The target is a GNAT family N-acetyltransferase from Chitinophagaceae.

Target sequence: MDKIIIRRLSADDIEMLQNISVNTFIDTYAGHNTAENMQHYLQQHFSREQLLTELINGNNYFFAAFDNDIPAGYTKLRTFENPEQLPGRKHIELERIYTVKKYQGMGLGHRMMQYSLDFASVKGYELLWLGVWEHNEKALKFYTKFGFEIFGEHTFTLGSEEQTDWLMKKELSPA

Starting minibinder: MDFQYYIAASLLQAFEASPNYATYKQILRRAIAILERIEERRRRGLEPEPDDQRYLRDLFNNPNFQRLMRRHQNQPQ

This is the structural model for those sequences.
């Protein structure tokens, strides 16, 4: 049985990061019936320069999960967001957690979350936090199982209607 | 068809069953109609209308729309 390996990404991984970003984007928005020319178009429109800028920025941490050499999912942690509900704490945000469709439902999200929590703890962060749509019951249950607790909310408006994301955090033990 | 079409369609589908979010649905339906018009003009060898391009640019660069997109993509499974 092949095992999943998770590791941090570096600038050498830029082509893989672009590819998995496009593929997880397609999985989210276009489904499995996206034509091959659509994938090519999306790769031209996911700026390699912007992704590389993010990847080498010391405030971002990218990790990917591999089934042998096949990318199966990725995460992004970032340090520069500073929600007003967390003043004075050394915190880090889980901004992205994406699973390639064929690997969904296999416990990969749990593995990537645990890796992210362990990394943040070793790096000396006091808490890991994230936002989640108030109506995403599955994700709320998943994060609660990991010990995340709601500590605030972020509301935003598009047009005249307000939407609410819960802000959740997990306190980290010193490594 | 532009990838923005699939973004708008997927987001609209997420709201479609709810009686709420009428303004969000309207914004997304307008974006979809614009993207369909741009594709139709492209098939005829015509450039997109400037007002249509501006609407899409303003929408997809809107920080709150970008937050909606990121929220929709997170799948912790």
């Amino acid at each position: 049985m092949d095992k999943i390996i998770i590791r941090r990404l570096s600038a050498d991984d830029i082509e893989m990061l672009q590819n998995i970003s496009v593929n997880t984007f397609i999985d989210t928005y276009a489904g499995h019936n996206t034509a091959e020319n659509m994938q090519h178009y999306l790769q031209q429109h996911f700026s390699r320069e912007q992704l590389l800028t993010e990847l080498i920025n010391g405030n971002n941490y990218f990790f990917a999960a591999f089934d042998n050499d096949i990318p199966a999912g990725y995460t992004k942690l970032r340090t520069f967001e500073n929600p007003e509900q967390l003043p004075g704490r050394k915190h880090i945000e889980l901004e992205r957690i994406y699973t390639v469709k064929k690997y969904q439902g296999m416990g990969l999200g749990h593995r990537m979350m645990q890796y992210s929590l362990d990394f943040a703890s070793v790096k000396g962060y006091e808490l890991l936090w994230l936002g989640v749509w108030e109506h995403n019951e599955k994700a709320l249950k998943f994060y609660t199982k990991f010990g995340f607790e709601i500590f605030g909310e972020h509301t935003f408006t598009l047009g005249s209607e307000e939407q609410t994301d819960w802000l959740m955090k997990k306190e980290l033990s010193p490594a | 068809m532009d990838f923005q079409y699939y973004i708008a369609a997927s987001l609209l589908q997420a709201f479609e069953a709810s009686p709420n979010y009428a303004t969000y649905k309207q914004i997304l339906r307008r974006a979809i109609a614009i993207l369909e018009r741009i594709e139709e003009r492209r098939r005829r060898g015509l450039e997109p209308e400037p007002d249509d391009q501006r609407y899409l640019r303003d929408l997809f660069n809107n920080p709150n729309f970008q937050r909606l997109m990121r929220r929709h993509q997170n799948q912790p499974q």

All structures and binding effects here are a prediction model's estimates, not measurements.

Q: How does M69W+N74L, in the binder's fourth helix, compare with the starting design?

A: Its predicted affinity is lower, so the start remains the current lead. M69 lay against target F25, and N74 hydrogen-bonded to the backbone of target I97, which a leucine side chain cannot do. The model cannot place the variant reliably, and neither mutation can be singled out.

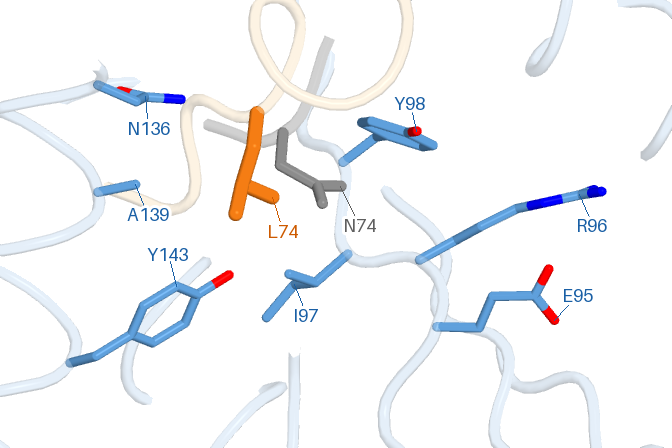
N74L beside target E95, I97 and Y98, with the old side chain gray, the new one orange and target residues blue. Only one of the repeated predictions is pictured each time, with dashes for its possible hydrogen bonds; some don't hold up in repeat predictions, and the text doesn't count them.

Q: What does T23S do in the binder's second helix?

A: It scores above the start and becomes the current lead. Like threonine, serine hydrogen-bonds to target S160 and, through its backbone, to target E161. Binder Q77 also gains a bond to the target K138 backbone. Keeping the hydroxyl while shedding a methyl may suit this close approach to the target's loop.

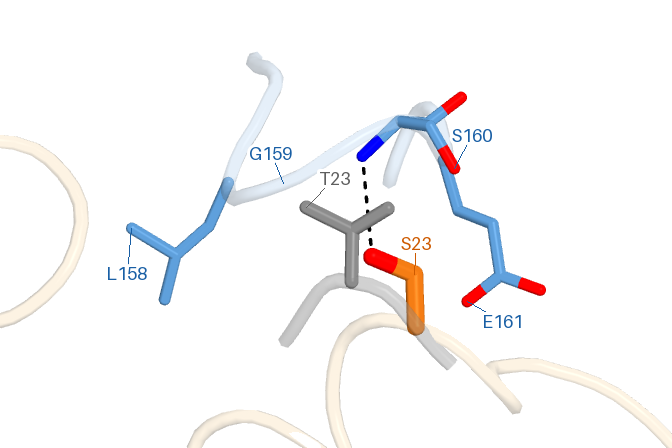
T23S beside target G159, S160 and E161.

Q: What follows from P76L, in the binder's tail?

A: Predicted affinity is about the same, and proline stays. P76 nestled among target I97, A139, F142 and Y143, whereas leucine finds no lasting partner, and hydrogen bonds from binder S10, Q75 and Q77 disappear. The contacts do not explain the tie.

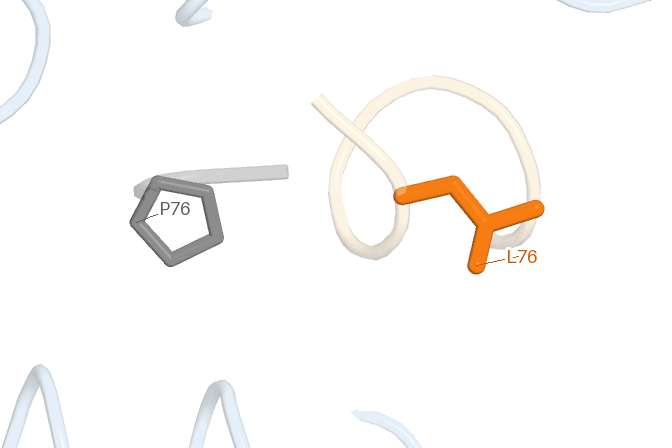
P76L, with the old binder overlaid on the new pose and no target residue near enough to draw.

Q: How does I7A+Y24K, in the first and second helices, fare?

A: It is far less likely to bind, by the model, and is dropped. I7 rested on target F25 and Y29, and Y24 on target L158. No reliable placement emerges, but shrinking one hydrophobic contact and putting a charge at another could each be costly.

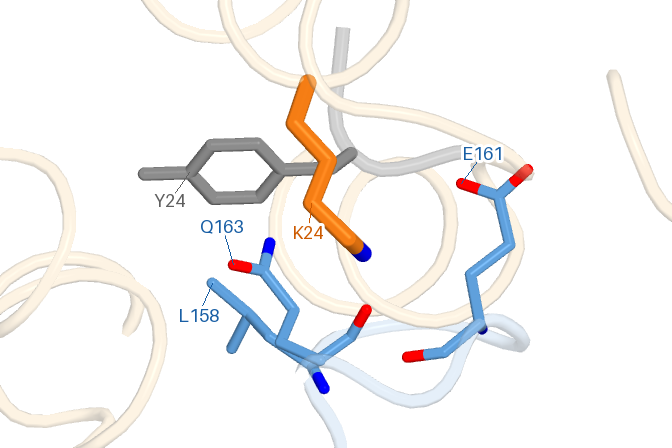
Y24K near target L158, E161 and Q163, with the variant overlaid on the earlier pose.

Q: What about Y24L+Q73F+Q77N, spanning the second helix, fourth helix and tail?

A: This is a better predicted binder, and all three mutations enter the current lead. L24 preserves the contact with target L158 and the backbone bond to E161. F73 keeps glutamine's target neighbors T28, Y29 and Y98 and adds F25, while N77 loses the bond to the target K138 backbone. A ring among aromatic residues is a plausible source of the gain, though it is not tested alone.

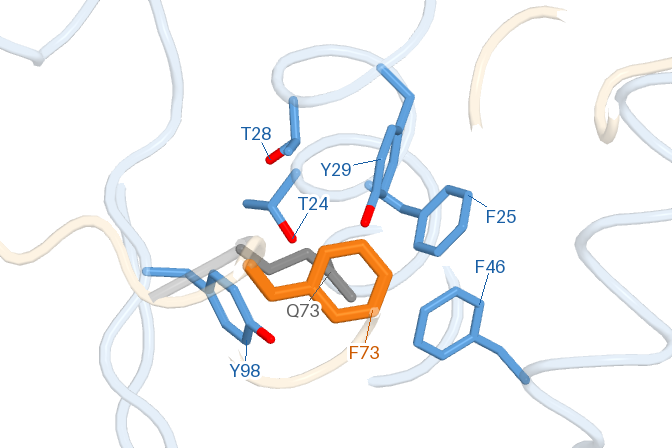
Q73F among target F25, T28, Y29 and Y98.

Q: Where does F3A+S23G+N77Q, in the first two helices and tail, leave the design?

A: It scores below the current lead and is set aside. A3 no longer reaches target F25 or L42, and G23 loses serine's bond to target S160. Q77 regains its bond to the target K138 backbone, apparently without making up for those losses.

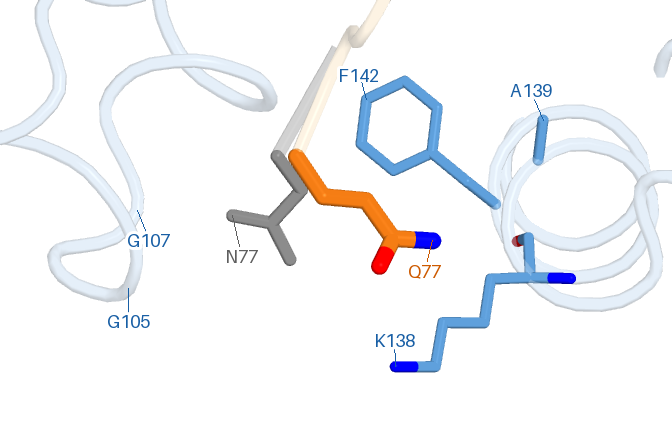
N77Q near target K138, A139 and F142.

Q: What happens with N74M+Q75H+N77Q, at the binder's C-terminal end?

A: Predicted affinity is essentially unchanged, so the current lead stands. M74 trades hydrogen bonds to the target E95 and I97 backbones for nonpolar contact with F25 and F46. H75 bonds to the target E95 backbone where glutamine was only loosely engaged, and position 77 stays peripheral. Gains and losses may cancel.

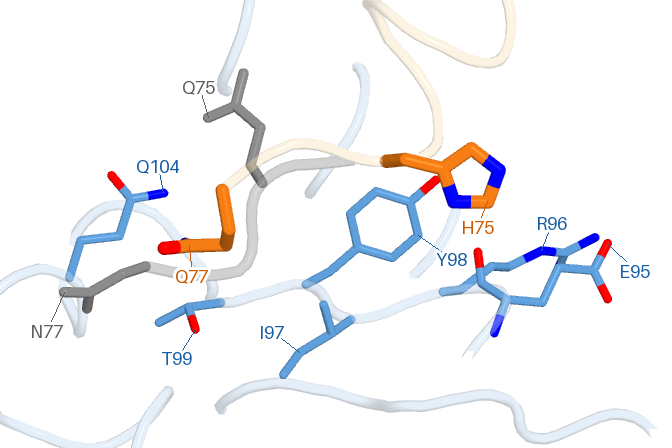
N77Q and Q75H near target E95, I97 and Y98, with the old binder overlaid on the new pose.

Q: How does F3Y+A22S+L68E, in the first, second and fourth helices, turn out?

A: It is a much poorer predicted binder, with no dependable placement, and is discarded. F3 sat against target F25, M38 and L42, A22 bonded to target E161 through its backbone, and L68 covered target F156 and L158. Adding polarity at two hydrophobic patches, especially a charge, may be the problem.

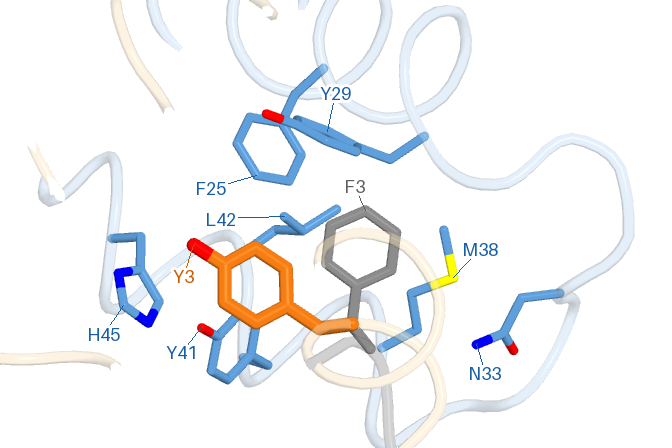
F3Y near target F25, M38 and L42, with the variant overlaid on the earlier pose.

Q: What is the effect of Q4F+L24A+R71N, in those same three helices?

A: Predicted affinity is much lower, and none is kept. Position 4, previously unengaged, now touches target Y41, but A24 loses target L158. N71 hydrogen-bonds to target D165, yet gives up arginine's salt bridge there and its contacts with F156 and Q163. Either shortened side chain could be responsible.

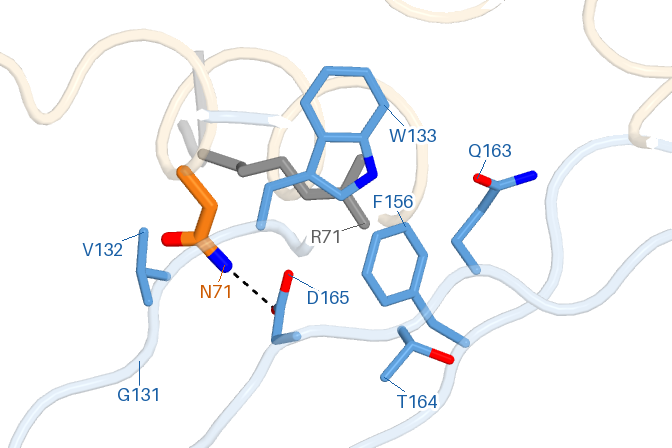
R71N near target W133, Q163 and D165.

Q: What does S23F do in the second helix?

A: It scores far below the current lead, so serine stays. S23 fitted against target G159 and S160 and bonded to the S160 backbone, whereas the variant cannot be placed with confidence. Phenylalanine lacks the hydroxyl and is probably too bulky for this turn.

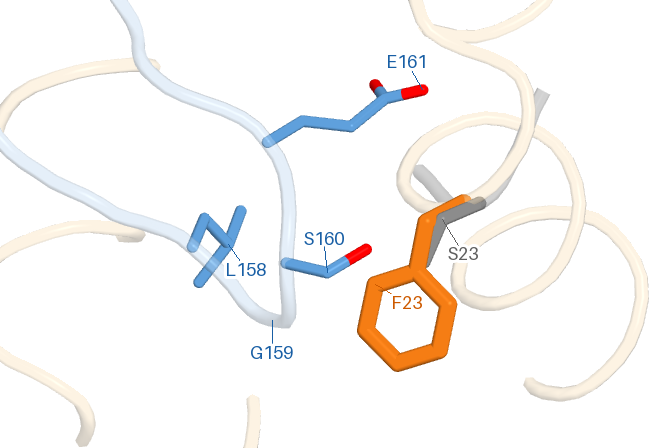
S23F beside target G159, S160 and E161.

Q: How does R70K+P76I, in the fourth helix and tail, compare?

A: The design is more likely to bind, by the model, and becomes the current lead. R70 only grazed target Y98, while K70 forms a salt bridge with target E95, despite the nearby positive charge of target R78. I76 keeps proline's hydrophobic contacts with target I97, A139 and F142, though not Y143. The new charge pair may help, but the two effects cannot be separated.

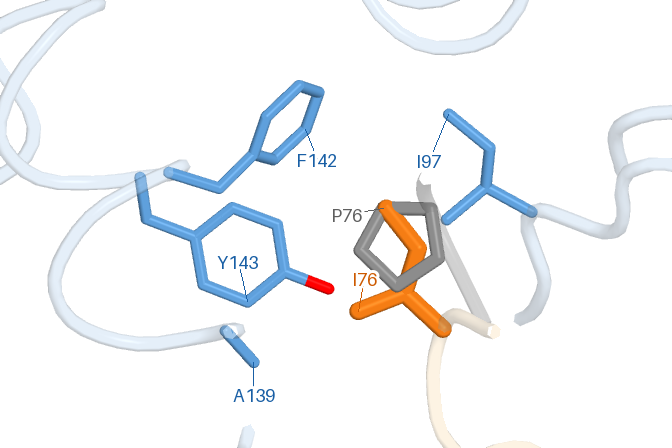
P76I among target I97, A139, F142 and Y143.

Q: What comes of R71I, in the fourth helix?

A: Predicted affinity is far lower, and arginine is retained. Isoleucine touches target W133 and D165 but loses F156, the hydrogen bond to Q163 and the salt bridge to D165. Binder R67 pairs with D165 instead, without rescuing the design. Together with the asparagine variant, this suggests that the site favors arginine's reach and charge.

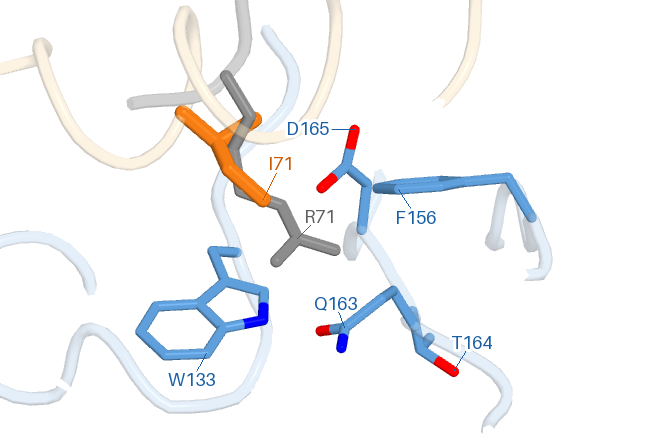
R71I near target W133, F156, Q163 and D165.

Q: How does A22N+M69F, in the second and fourth helices, do?

A: It is a poorer predicted binder and is not carried forward. N22 keeps the backbone bond to target E161. F69 meets target F25 and Y29 but loses methionine's backbone bond to Y29, and binder Y6, I7 and S10 lose contacts along target T28 to A30. The ring may be crowding out the first helix.

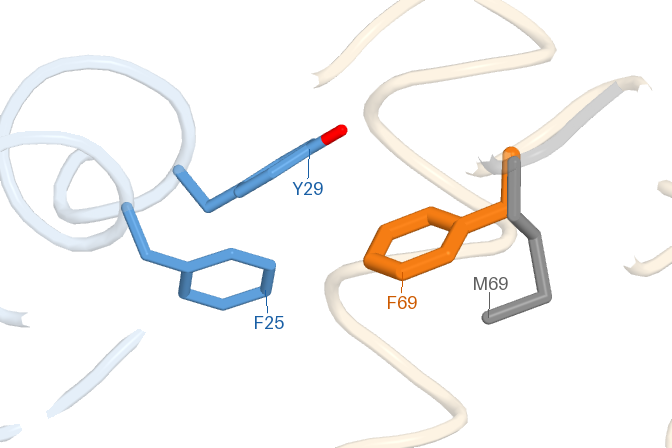
M69F beside target F25 and Y29.

Q: And L68Q+F73S+Q75L, in the fourth helix and tail?

A: It scores far below the current lead, which stays. Q68 keeps target L158 but loses F156. S73 contacts only target T28, abandoning the ring's contacts with T24, F25, Y29, F46 and R96, while position 75 shifts from target N136 to Q104. Lost hydrophobic coverage is a likely cause.

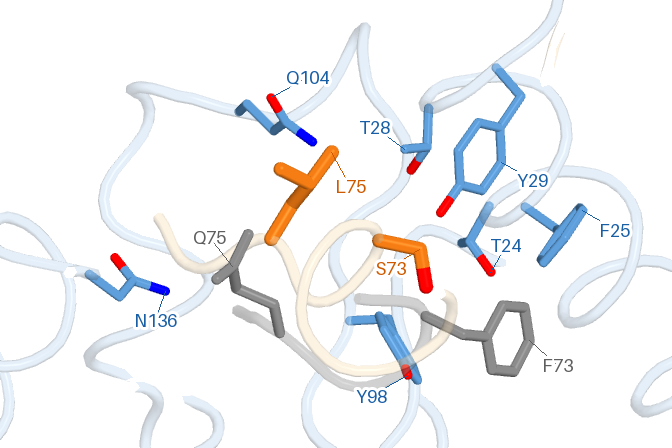
F73S and Q75L near target F25, T28, Y29, Q104 and N136.

Q: What results from F15L+I76M, in the first helix and tail?

A: The design is much less likely to bind, by the model, and is left behind. F15 lay against target W133 and Q163, and I76 against target I97, A139 and F142. Both replacements are hydrophobic, so shape may matter, but with no trustworthy pose the cause is unclear.

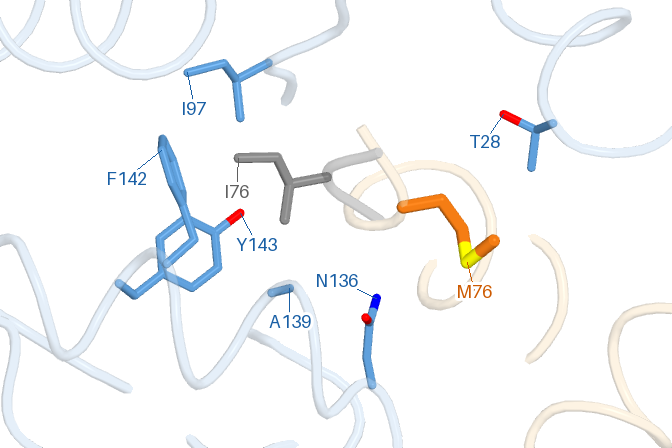
I76M near target I97, A139 and F142.

Q: What does N64Y do in the fourth helix?

A: Predicted affinity is much lower, so asparagine stays. N64 sat against target F156 and L158 and hydrogen-bonded to the T157 backbone. The variant has no well-defined placement, perhaps because tyrosine is too large to reproduce that close bond.

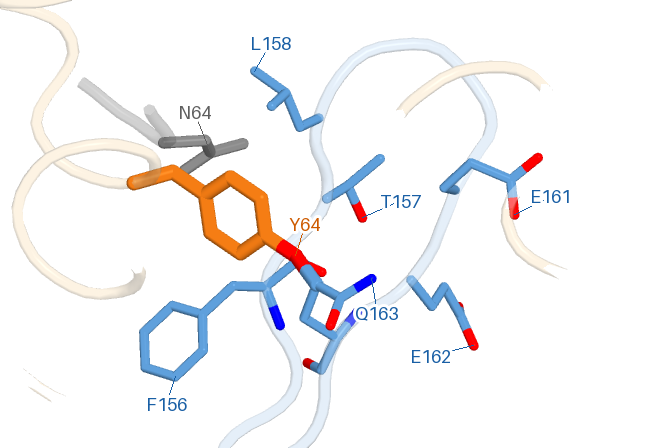
N64Y beside target F156, T157 and L158.

The best design overall carries T23S+Y24L+R70K+Q73F+P76I+Q77N. It is a far better predicted binder than the start, with a confidently modelled interface.

Final sequence: MDFQYYIAASLLQAFEASPNYASLKQILRRAIAILERIEERRRRGLEPEPDDQRYLRDLFNNPNFQRLMKRHFNQIN

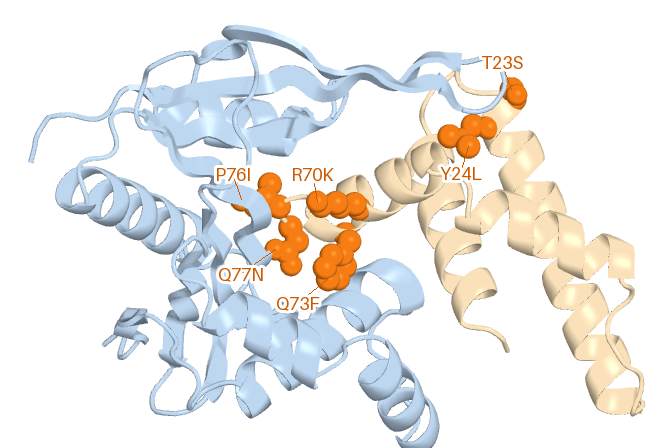
The final complex, with the target pale blue, the binder pale orange and side chains that differ from the start as orange spheres.

The predictions favor hydrophobic binder side chains over several target patches: F3, Y6, I7 and F73 across F25, Y29, M38 and L42; L24 and L68 on L158; F15 on W133; and I76 against I97, A139 and F142. Most of this evidence comes from combined mutations, so individual contributions remain uncertain.

Single mutations give clearer guidance, favoring a small hydroxyl side chain at binder position 23 beside target S160, a compact amide at 64 for the T157 backbone, and arginine at 71 for Q163 and D165. Binder residues 22 to 24 hold target E161 through backbone bonds, and lysine at 70 pairs with target E95. Some changes in the tail are tolerated.

The predictions argue against large rings at binder positions 23 and 64, and probably 69, against shorter uncharged replacements for R71, and against shrinking the hydrophobic contacts or making them polar.